The target is FlgC, a protein of the rod in the bacterial flagellar basal body. Its binding site is a mostly helical surface, with hydrophobic side chains interspersed with polar and charged ones.

Target sequence: MRIGSLADAMRYSATGLTAERSRMDVISTNLANANSIARKGEEGYRRRLVSLTSTESGVAIESIKPDMKTAFQEKYEPGHDYANDRGYITMSNIDPISEMVDMIGASRAYEANIAAFNTAKGMQNSALQIGKA

Starting minibinder, 85 residues long: MNLEEIAEIIKKDMLKLFKKLLEINGIKIEDYKKEIEDFEKKFEKIHKKIKESEGEDLEKALKEAVKLFISLFDIIEEVVNKQLQ

Computed backbone of the complex, before any changes:
């Protein structure tokens, strides 16, 4: 990370806000698909995982990948058209409570970026006052 | 904690953050009074759905809540971007 000026520090913090907002968009998409039911013989919808990374110009999304580790949820619904031979339907591997808890975490990361932005803004304002002649 | 309570926590935190951002940057909260009132009104409707719904209707209400929260972040990002100019 290069911080060569206070304006650069403000821009760096602003990229963090954009990155965390993008993570929240993925959470929204996961929630929208949490209750999906797989057709017979197909895999359920997989939760999307977001990774963020730091670059010289700021924070960016590194990847958005399906969660290959978490098992699909199964529900006993023997009368359902998509139920397997054992009477179970396959749903997503998304837990809505976990997604909402992750939303709290994203909100807290967003707050940290706002604090950094405000600090840089305050320092820039102080430097401008000193520079007045 | 249940989903209703979690949604209320996020809503309160985000409004507090938005108001703090405005104050620190010398922007009057009154300039965004309508946006804040619209946000709270929409949240109250969604919050009621979360409280009263189950299954697919609950999942739709949660999606609506997150979209509403994201809309407030859009406004925050506009404010931040104006300060960069």
């Amino acid at each position: 990370m290069r911080i060569g000026s206070l304006a650069d520090a403000m821009r760096y913090s602003a990229t963090g806000l954009t990155a965390e907002r993008s993570r929240m968009d993925v959470i929204s998409t996961n929630l929208a698909n949490a209750n999906s039911i797989a057709r017979k013989g197909e895999e359920g919808y997989r939760r999307r995982l977001v990774s963020l990374t730091s670059t010289e110009s700021g924070v960016a999304i590194e990847s958005i990948k399906p969660d290959m580790k978490t098992a699909f949820q199964e529900k006993y619904e023997p009368g359902h058209d998509y139920a397997n031979d054992r009477g179970y339907i396959t749903m997503s591997n998304i837990d809505p409570i976990s997604e909402m808890v992750d939303m709290i975490g994203a909100s807290r990361a967003y707050e940290a970026n706002i604090a950094a932005f405000n600090t840089a803004k305050g320092m820039q304002n102080s430097a401008l006052q000193i520079g007045k002649a | 904690m249940n989903l209703e309570e979690i949604a209320e926590i996020i809503k309160k935190d985000m409004l507090k953050l938005f108001k703090k951002l405005l104050e620190i940057n010398g922007i009057k909260i009154e300039d965004y009074k309508k946006e804040i009132e619209d946000f709270e009104k929409k949240f109250e409707k969604i919050h009621k759905k979360i409280k009263e719904s189950e299954g697919e209707d609950l999942e739709k209400a949660l999606k609506e809540a997150v979209k509403l929260f994201i809309s407030l972040f859009d406004i925050i990002e506009e404010v931040v971007n104006k300060q960069l100019q």

The binder meets the site with helices 1 and 3. Helix 1 follows the target from Ile97 to Asn118, while helix 3 touches both that stretch and the one from Met10 to Asn35. All structures and binding effects here are computed estimates, which only experiments could confirm. Each round is compared with the parent sequence, the best design up to that point.

## Round 1: L62E

What does L62E do in binder helix 3? It is predicted to weaken binding. Leu62 rests against the target's Leu31 and Met100, and the variant cannot be placed reliably on the target. Burying a charge between those hydrophobic side chains is probably costly, and the parent sequence keeps leucine.

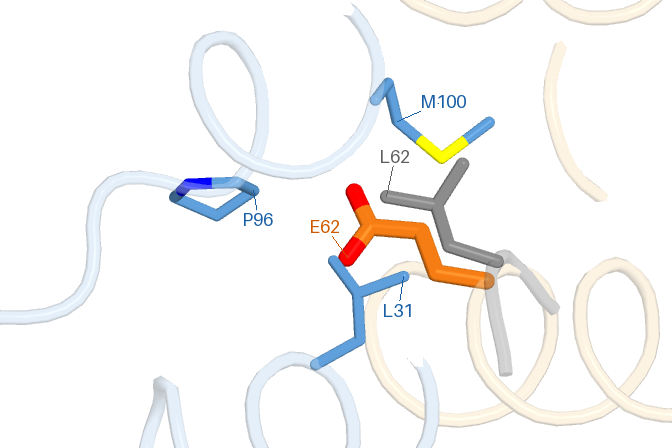
L62E is overlaid on the parent's pose near target Leu31, Pro96 and Met100, with the old side chain gray, the new one orange and target residues blue. These views use one predicted model apiece and draw its polar contacts as dashes; the description keeps to bonds found in a majority of the models.

## Round 2: E77R

Does reversing a charge in helix 3 with E77R matter? Predicted affinity stays about level. Binder Glu77 only grazes target Leu17, Thr18, Arg21 and Tyr110, and arginine merely brushes Thr18 and Tyr110. Neither engages the target firmly, which may explain the indifference. The mutation is not kept.

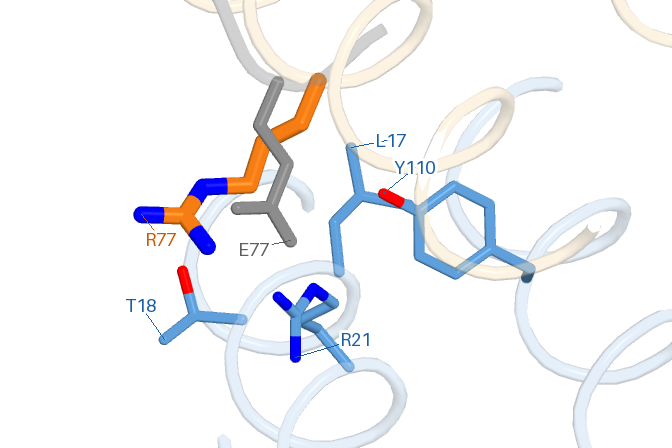
E77R is shown with target Leu17, Thr18, Arg21 and Tyr110.

## Round 3: L84F

How does L84F fare at the end of helix 3? It is predicted to be harmless, but offers no gain and is set aside. Leucine contacts target Met10, Arg11 and Phe117, whereas phenylalanine contacts Ala14 and Phe117. One set of nonpolar contacts appears to substitute for another.

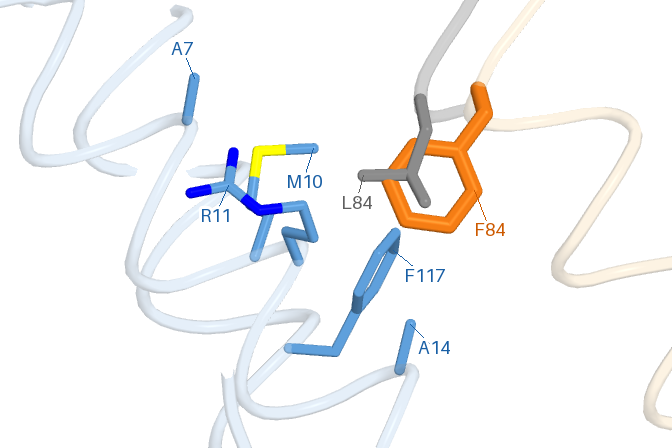
L84F appears among target Ala7, Met10, Arg11, Ala14 and Phe117.

## Round 4: K42S

What follows from K42S in helix 2? The variant is predicted to bind more tightly and becomes the parent sequence. Neither lysine nor serine makes a lasting contact with the target, so the contacts do not explain the gain.

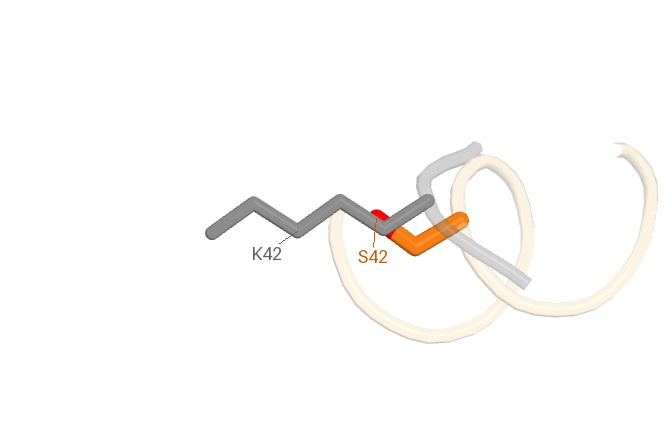
K42S is shown with no target residue near enough to draw.

## Round 5: L84E

What happens when L84E puts an acid at the end of helix 3? Predicted affinity falls sharply, and the mutation is dropped. Leucine lay against target Met10, Arg11 and Phe117, but no dependable bound arrangement emerges with glutamate. Since phenylalanine is tolerated, the position seems to need a hydrophobic side chain despite the nearby arginine.

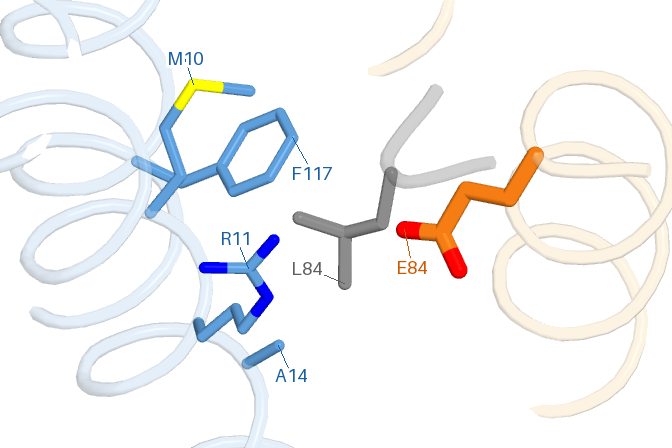
L84E is overlaid on the parent's pose beside target Met10, Arg11, Ala14 and Phe117.

## Round 6: L17I

How does the binder respond to L17I in helix 1? It is predicted to bind about as well as before, and leucine stays. Both isomers touch target Tyr110, Glu111 and Ile114, consistent with a neutral swap. A new salt bridge from binder Lys16 to target Glu111 brings no evident net benefit.

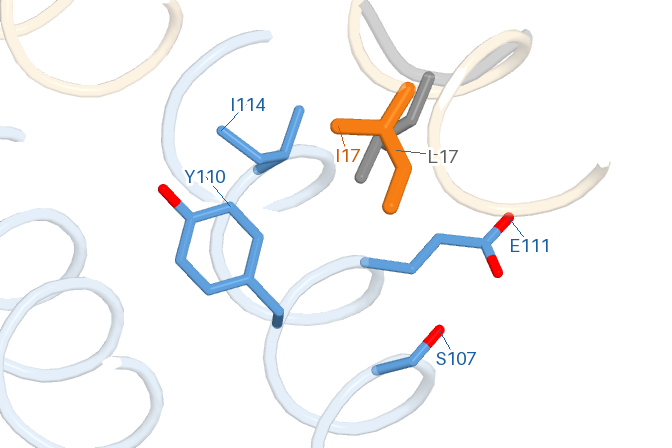
L17I faces target Ser107, Tyr110, Glu111 and Ile114.

## Round 7: I70L/I76R

What is the effect of I70L/I76R in helix 3? The pair is expected to reduce affinity and is not adopted. In the parent sequence, Ile70 meets target Arg21, Met24 and Asp25, and Ile76 meets target Tyr110. The variant's placement is uncertain. Altered branching at 70 or the new charge at 76 could be responsible, but their effects cannot be separated.

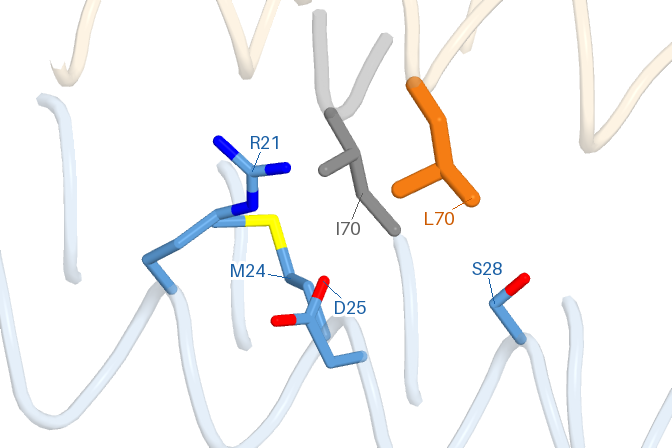
I70L is drawn with target Arg21, Met24, Asp25 and Ser28.

## Round 8: F73A/E77K

Where does F73A/E77K, also in helix 3, take the design? Predicted affinity rises, and both mutations join the parent sequence. Ala73 retains phenylalanine's contacts with target Met24 and Tyr110, including a backbone hydrogen bond to Tyr110. Lys77 settles against target Leu17, which glutamate only skimmed.

Elsewhere, binder Met14, Val66 and Asp74 gain packing against target Ser107, Met100 and Arg21, respectively, while binder Ile70 loses target Asp25. Removing the bulky ring may let the helices sit closer, though neither mutation can be credited alone.

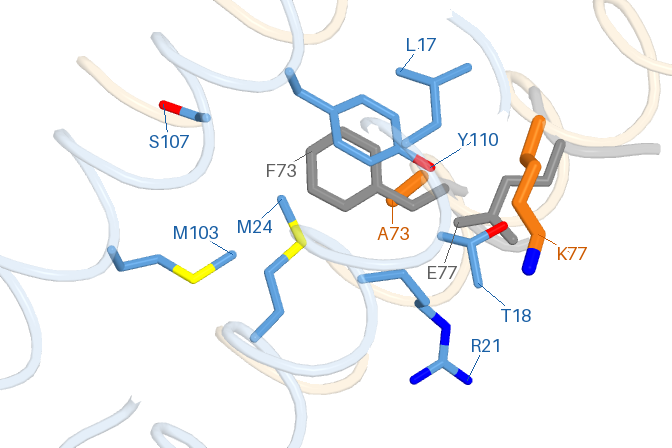
F73A/E77K is shown with target residues including Leu17, Thr18, Met24 and Tyr110.

## Round 9: I70V/I76L

What comes of exchanging two helix 3 isoleucines in I70V/I76L? The combination is predicted to be very harmful and is discarded. Binder Ile70 had contacted target Arg21 and Met24, and Ile76 had contacted target Tyr110 and Ile114. The variant has no convincing modelled position on the target. Both replacements are hydrophobic, suggesting that shape or size matters at one or both positions.

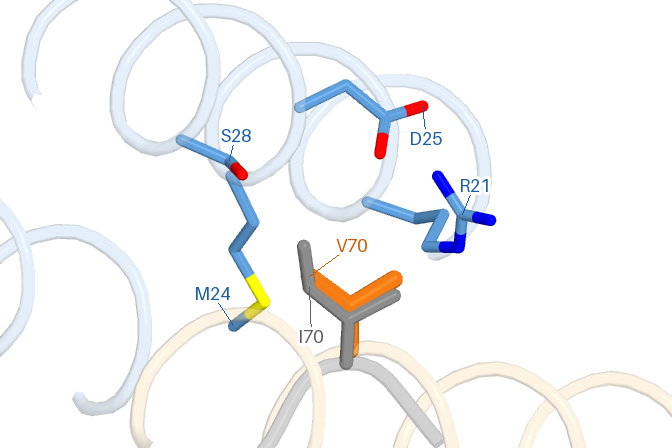
I70V sits beside target Arg21, Met24, Asp25 and Ser28.

## Round 10: I76M

And what does I76M do on its own? It is expected to enhance affinity greatly, and it is carried forward. Methionine touches the same target residues as isoleucine, Tyr110 and Ile114, while binder Leu17 loses its contact with Tyr110. The flexible, unbranched chain may fit this surface better, although the contacts alone do not account for so large a gain.

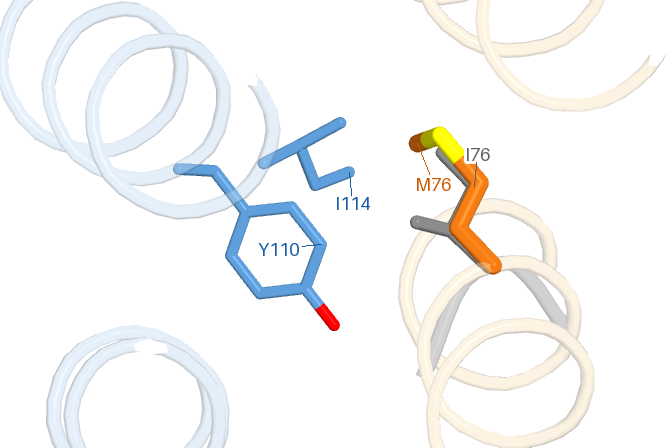
I76M lies next to target Tyr110 and Ile114.

## Round 11: V66M

How does methionine fare earlier in helix 3, as V66M? This variant is predicted to bind more weakly, so valine remains. Both side chains reach target Ser28, Leu31, Met100 and Met103. However, binder Leu62 loses target Leu31, and binder Glu59 loses target Ala34 and its hydrogen bond to the Asn35 backbone. The longer side chain may push this end of the helix away.

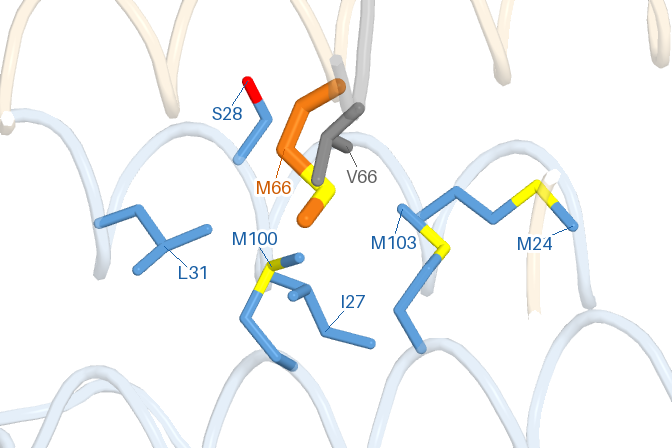
V66M is surrounded by target residues including Ser28, Leu31, Met100 and Met103.

## Round 12: D74Q

What happens when D74Q replaces an acid in helix 3 with an amide? Predicted affinity drops steeply, and the parent sequence stands. Asp74 both packs against target Arg21 and forms a salt bridge with it, whereas glutamine offers only a hydrogen bond. Losing the charge attraction is a likely cause.

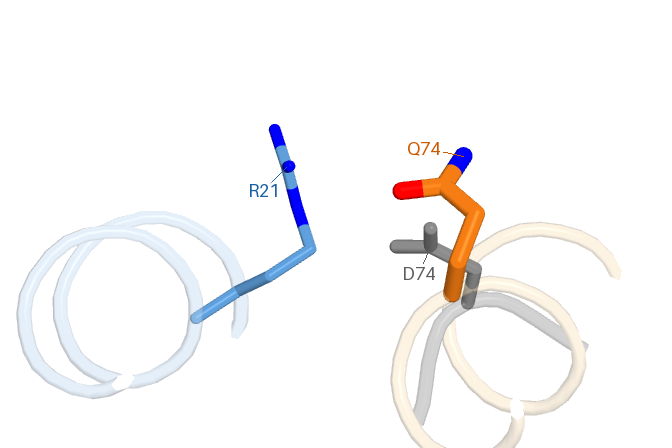
D74Q is shown opposite target Arg21.

## Round 13: E59I/A73I

What results from adding two isoleucines to helix 3 with E59I/A73I? Binding is predicted to be much weaker, and neither is kept. Glu59 had touched target Ala34 and Asn35, hydrogen bonding to the latter's backbone, while Ile59 touches target Pro96 instead. Ile73 adds contacts with target Arg21 and Met24 and still meets Tyr110, but lacks alanine's backbone hydrogen bond to it.

Binder Asn25 also loses its hydrogen bond to target Asn118, and binder Met76 parts from target Ile114. These losses may outweigh the added packing, but cannot be assigned to either mutation.

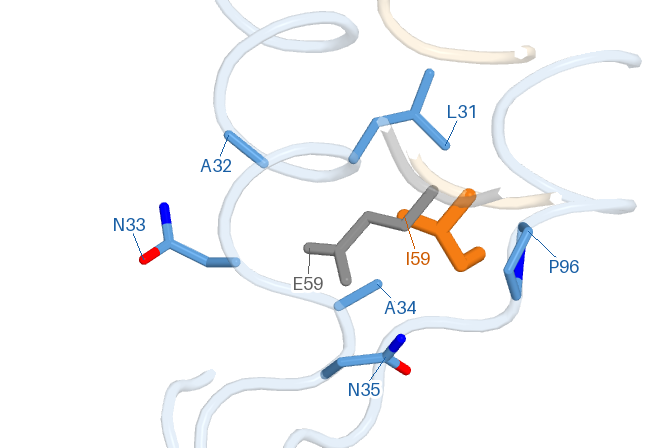
E59I appears near target residues including Ala34, Asn35 and Pro96.

## Round 14: I24N

Does making helix 1 more polar with I24N change anything? It is predicted to be essentially neutral and is not retained. Asparagine leans on target Asn118 just as isoleucine does. With a polar partner at the edge of the site, this position may have little need for a hydrophobic side chain.

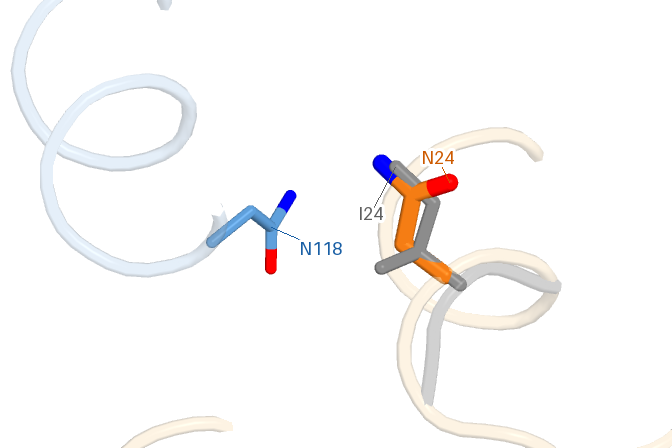
I24N is drawn beside target Asn118.

## Round 15: D74N

How does D74N, an amide of aspartate's size, compare with the parent sequence? It is expected to reduce affinity severely, so aspartate stays. The salt bridge and packing with target Arg21 again give way to a hydrogen bond. Two amides of different lengths now fare poorly, pointing to negative charge as the important feature.

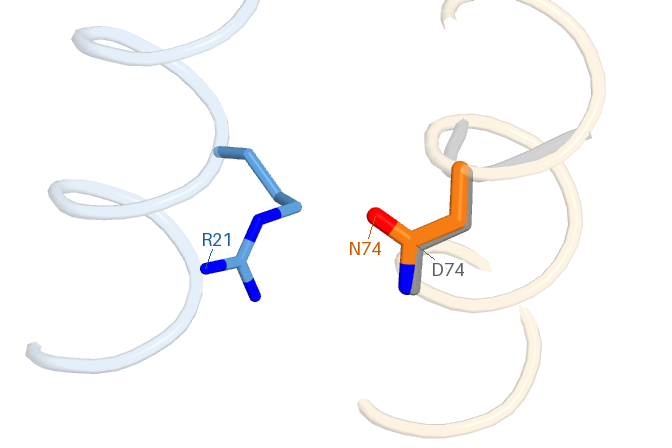
D74N is pictured with target Arg21.

## Round 16: V80I

What does one extra carbon do in V80I, late in helix 3? It is predicted to be strongly harmful and is left behind. Both residues contact target Leu17 and Phe117, and binder Ile70 and Gln83 even gain packing with target Asp25 and Lys121, respectively. The contacts do not explain the loss, though the space may be too tight for isoleucine.

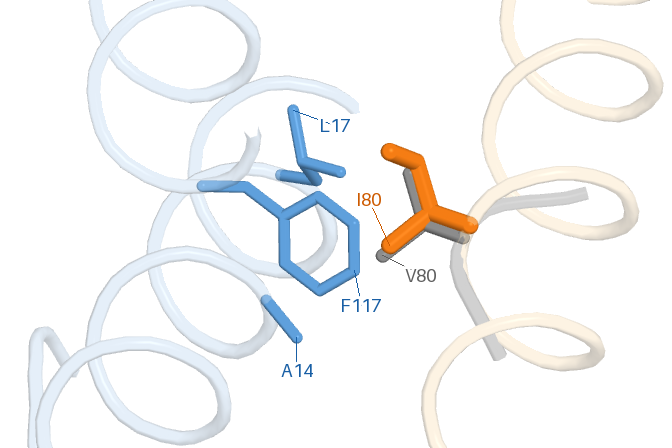
V80I sits among target Ala14, Leu17 and Phe117.

## Round 17: L17S

What is the effect of a small polar residue in helix 1, with L17S? The mutation is predicted to be helpful and enters the parent sequence. Binder Leu17 touched target Glu111 and Ile114, and serine keeps only Glu111. Binder Met14 gains a backbone hydrogen bond to Glu111, and binder Lys77 gains contact with target Thr18.

Against that, binder Asp13 loses its salt bridge to target Arg108 and approaches the like-charged Glu111, while binder Glu59 loses its hold on target Ala34 and Asn35. A smaller residue may let helix 1 settle differently, but these mixed changes give no clear explanation.

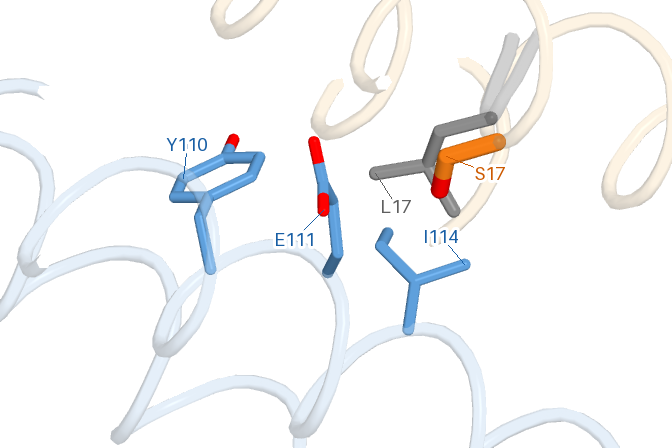
L17S is shown with target Tyr110, Glu111 and Ile114.

## Round 18: L62F

How does an aromatic ring fare in helix 3, with L62F? Predicted affinity falls a long way, and leucine is retained. Leucine spans target Leu31 and Met100, but phenylalanine holds only Met100. Binder Ile6 also loses Met100, while binder Lys63 picks up Leu31. Together with L62E, this suggests that the position needs both nonpolar character and a suitable size.

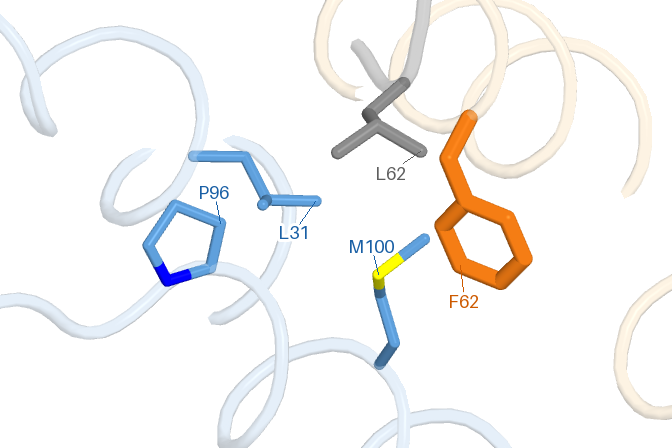
L62F lies beside target Leu31, Pro96 and Met100.

## The resulting design

The best design overall carries L17S/K42S/F73A/I76M/E77K. It is predicted to bind much more tightly than the starting design, and its interface is modelled with confidence.

Final sequence: MNLEEIAEIIKKDMLKSFKKLLEINGIKIEDYKKEIEDFEKSFEKIHKKIKESEGEDLEKALKEAVKLFISLADIMKEVVNKQLQ

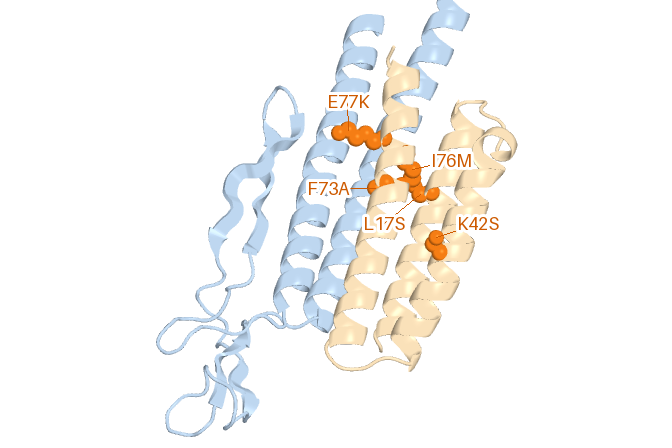
The whole final complex shows the target in pale blue and the binder in pale orange, with side chains that differ from the start as orange spheres.

## What FlgC wants from a binder

The predictions favor a closely fitted, largely hydrophobic face on two helices. On binder helix 3, they favor leucine at 62 against target Leu31 and Met100, compact valines at 66 and 80, methionine at 76 against target Tyr110, and leucine or phenylalanine at 84 against target Phe117. The clearest polar preference is for binder Asp74, whose negative charge pairs with target Arg21. Binder Ala73 and Lys77 are favored as a pair, and the case for keeping Glu59 and Ile70 likewise rests on double mutations.

On binder helix 1, Leu3, Ile6 and Ile10 cover the target's hydrophobic patch around Met100 and Ile104, Leu21 meets target Ile114, and Asn25 hydrogen bonds to target Asn118, though none of these is varied. Serine is favored over leucine at binder position 17, and position 24 accepts isoleucine or asparagine. Away from the interface, Ser42 is favored for reasons that remain unclear.

The predictions argue against placing an acid at binder position 62 or 84, neutralizing position 74, or enlarging the side chains at 62, 66 and 80, even with hydrophobic replacements.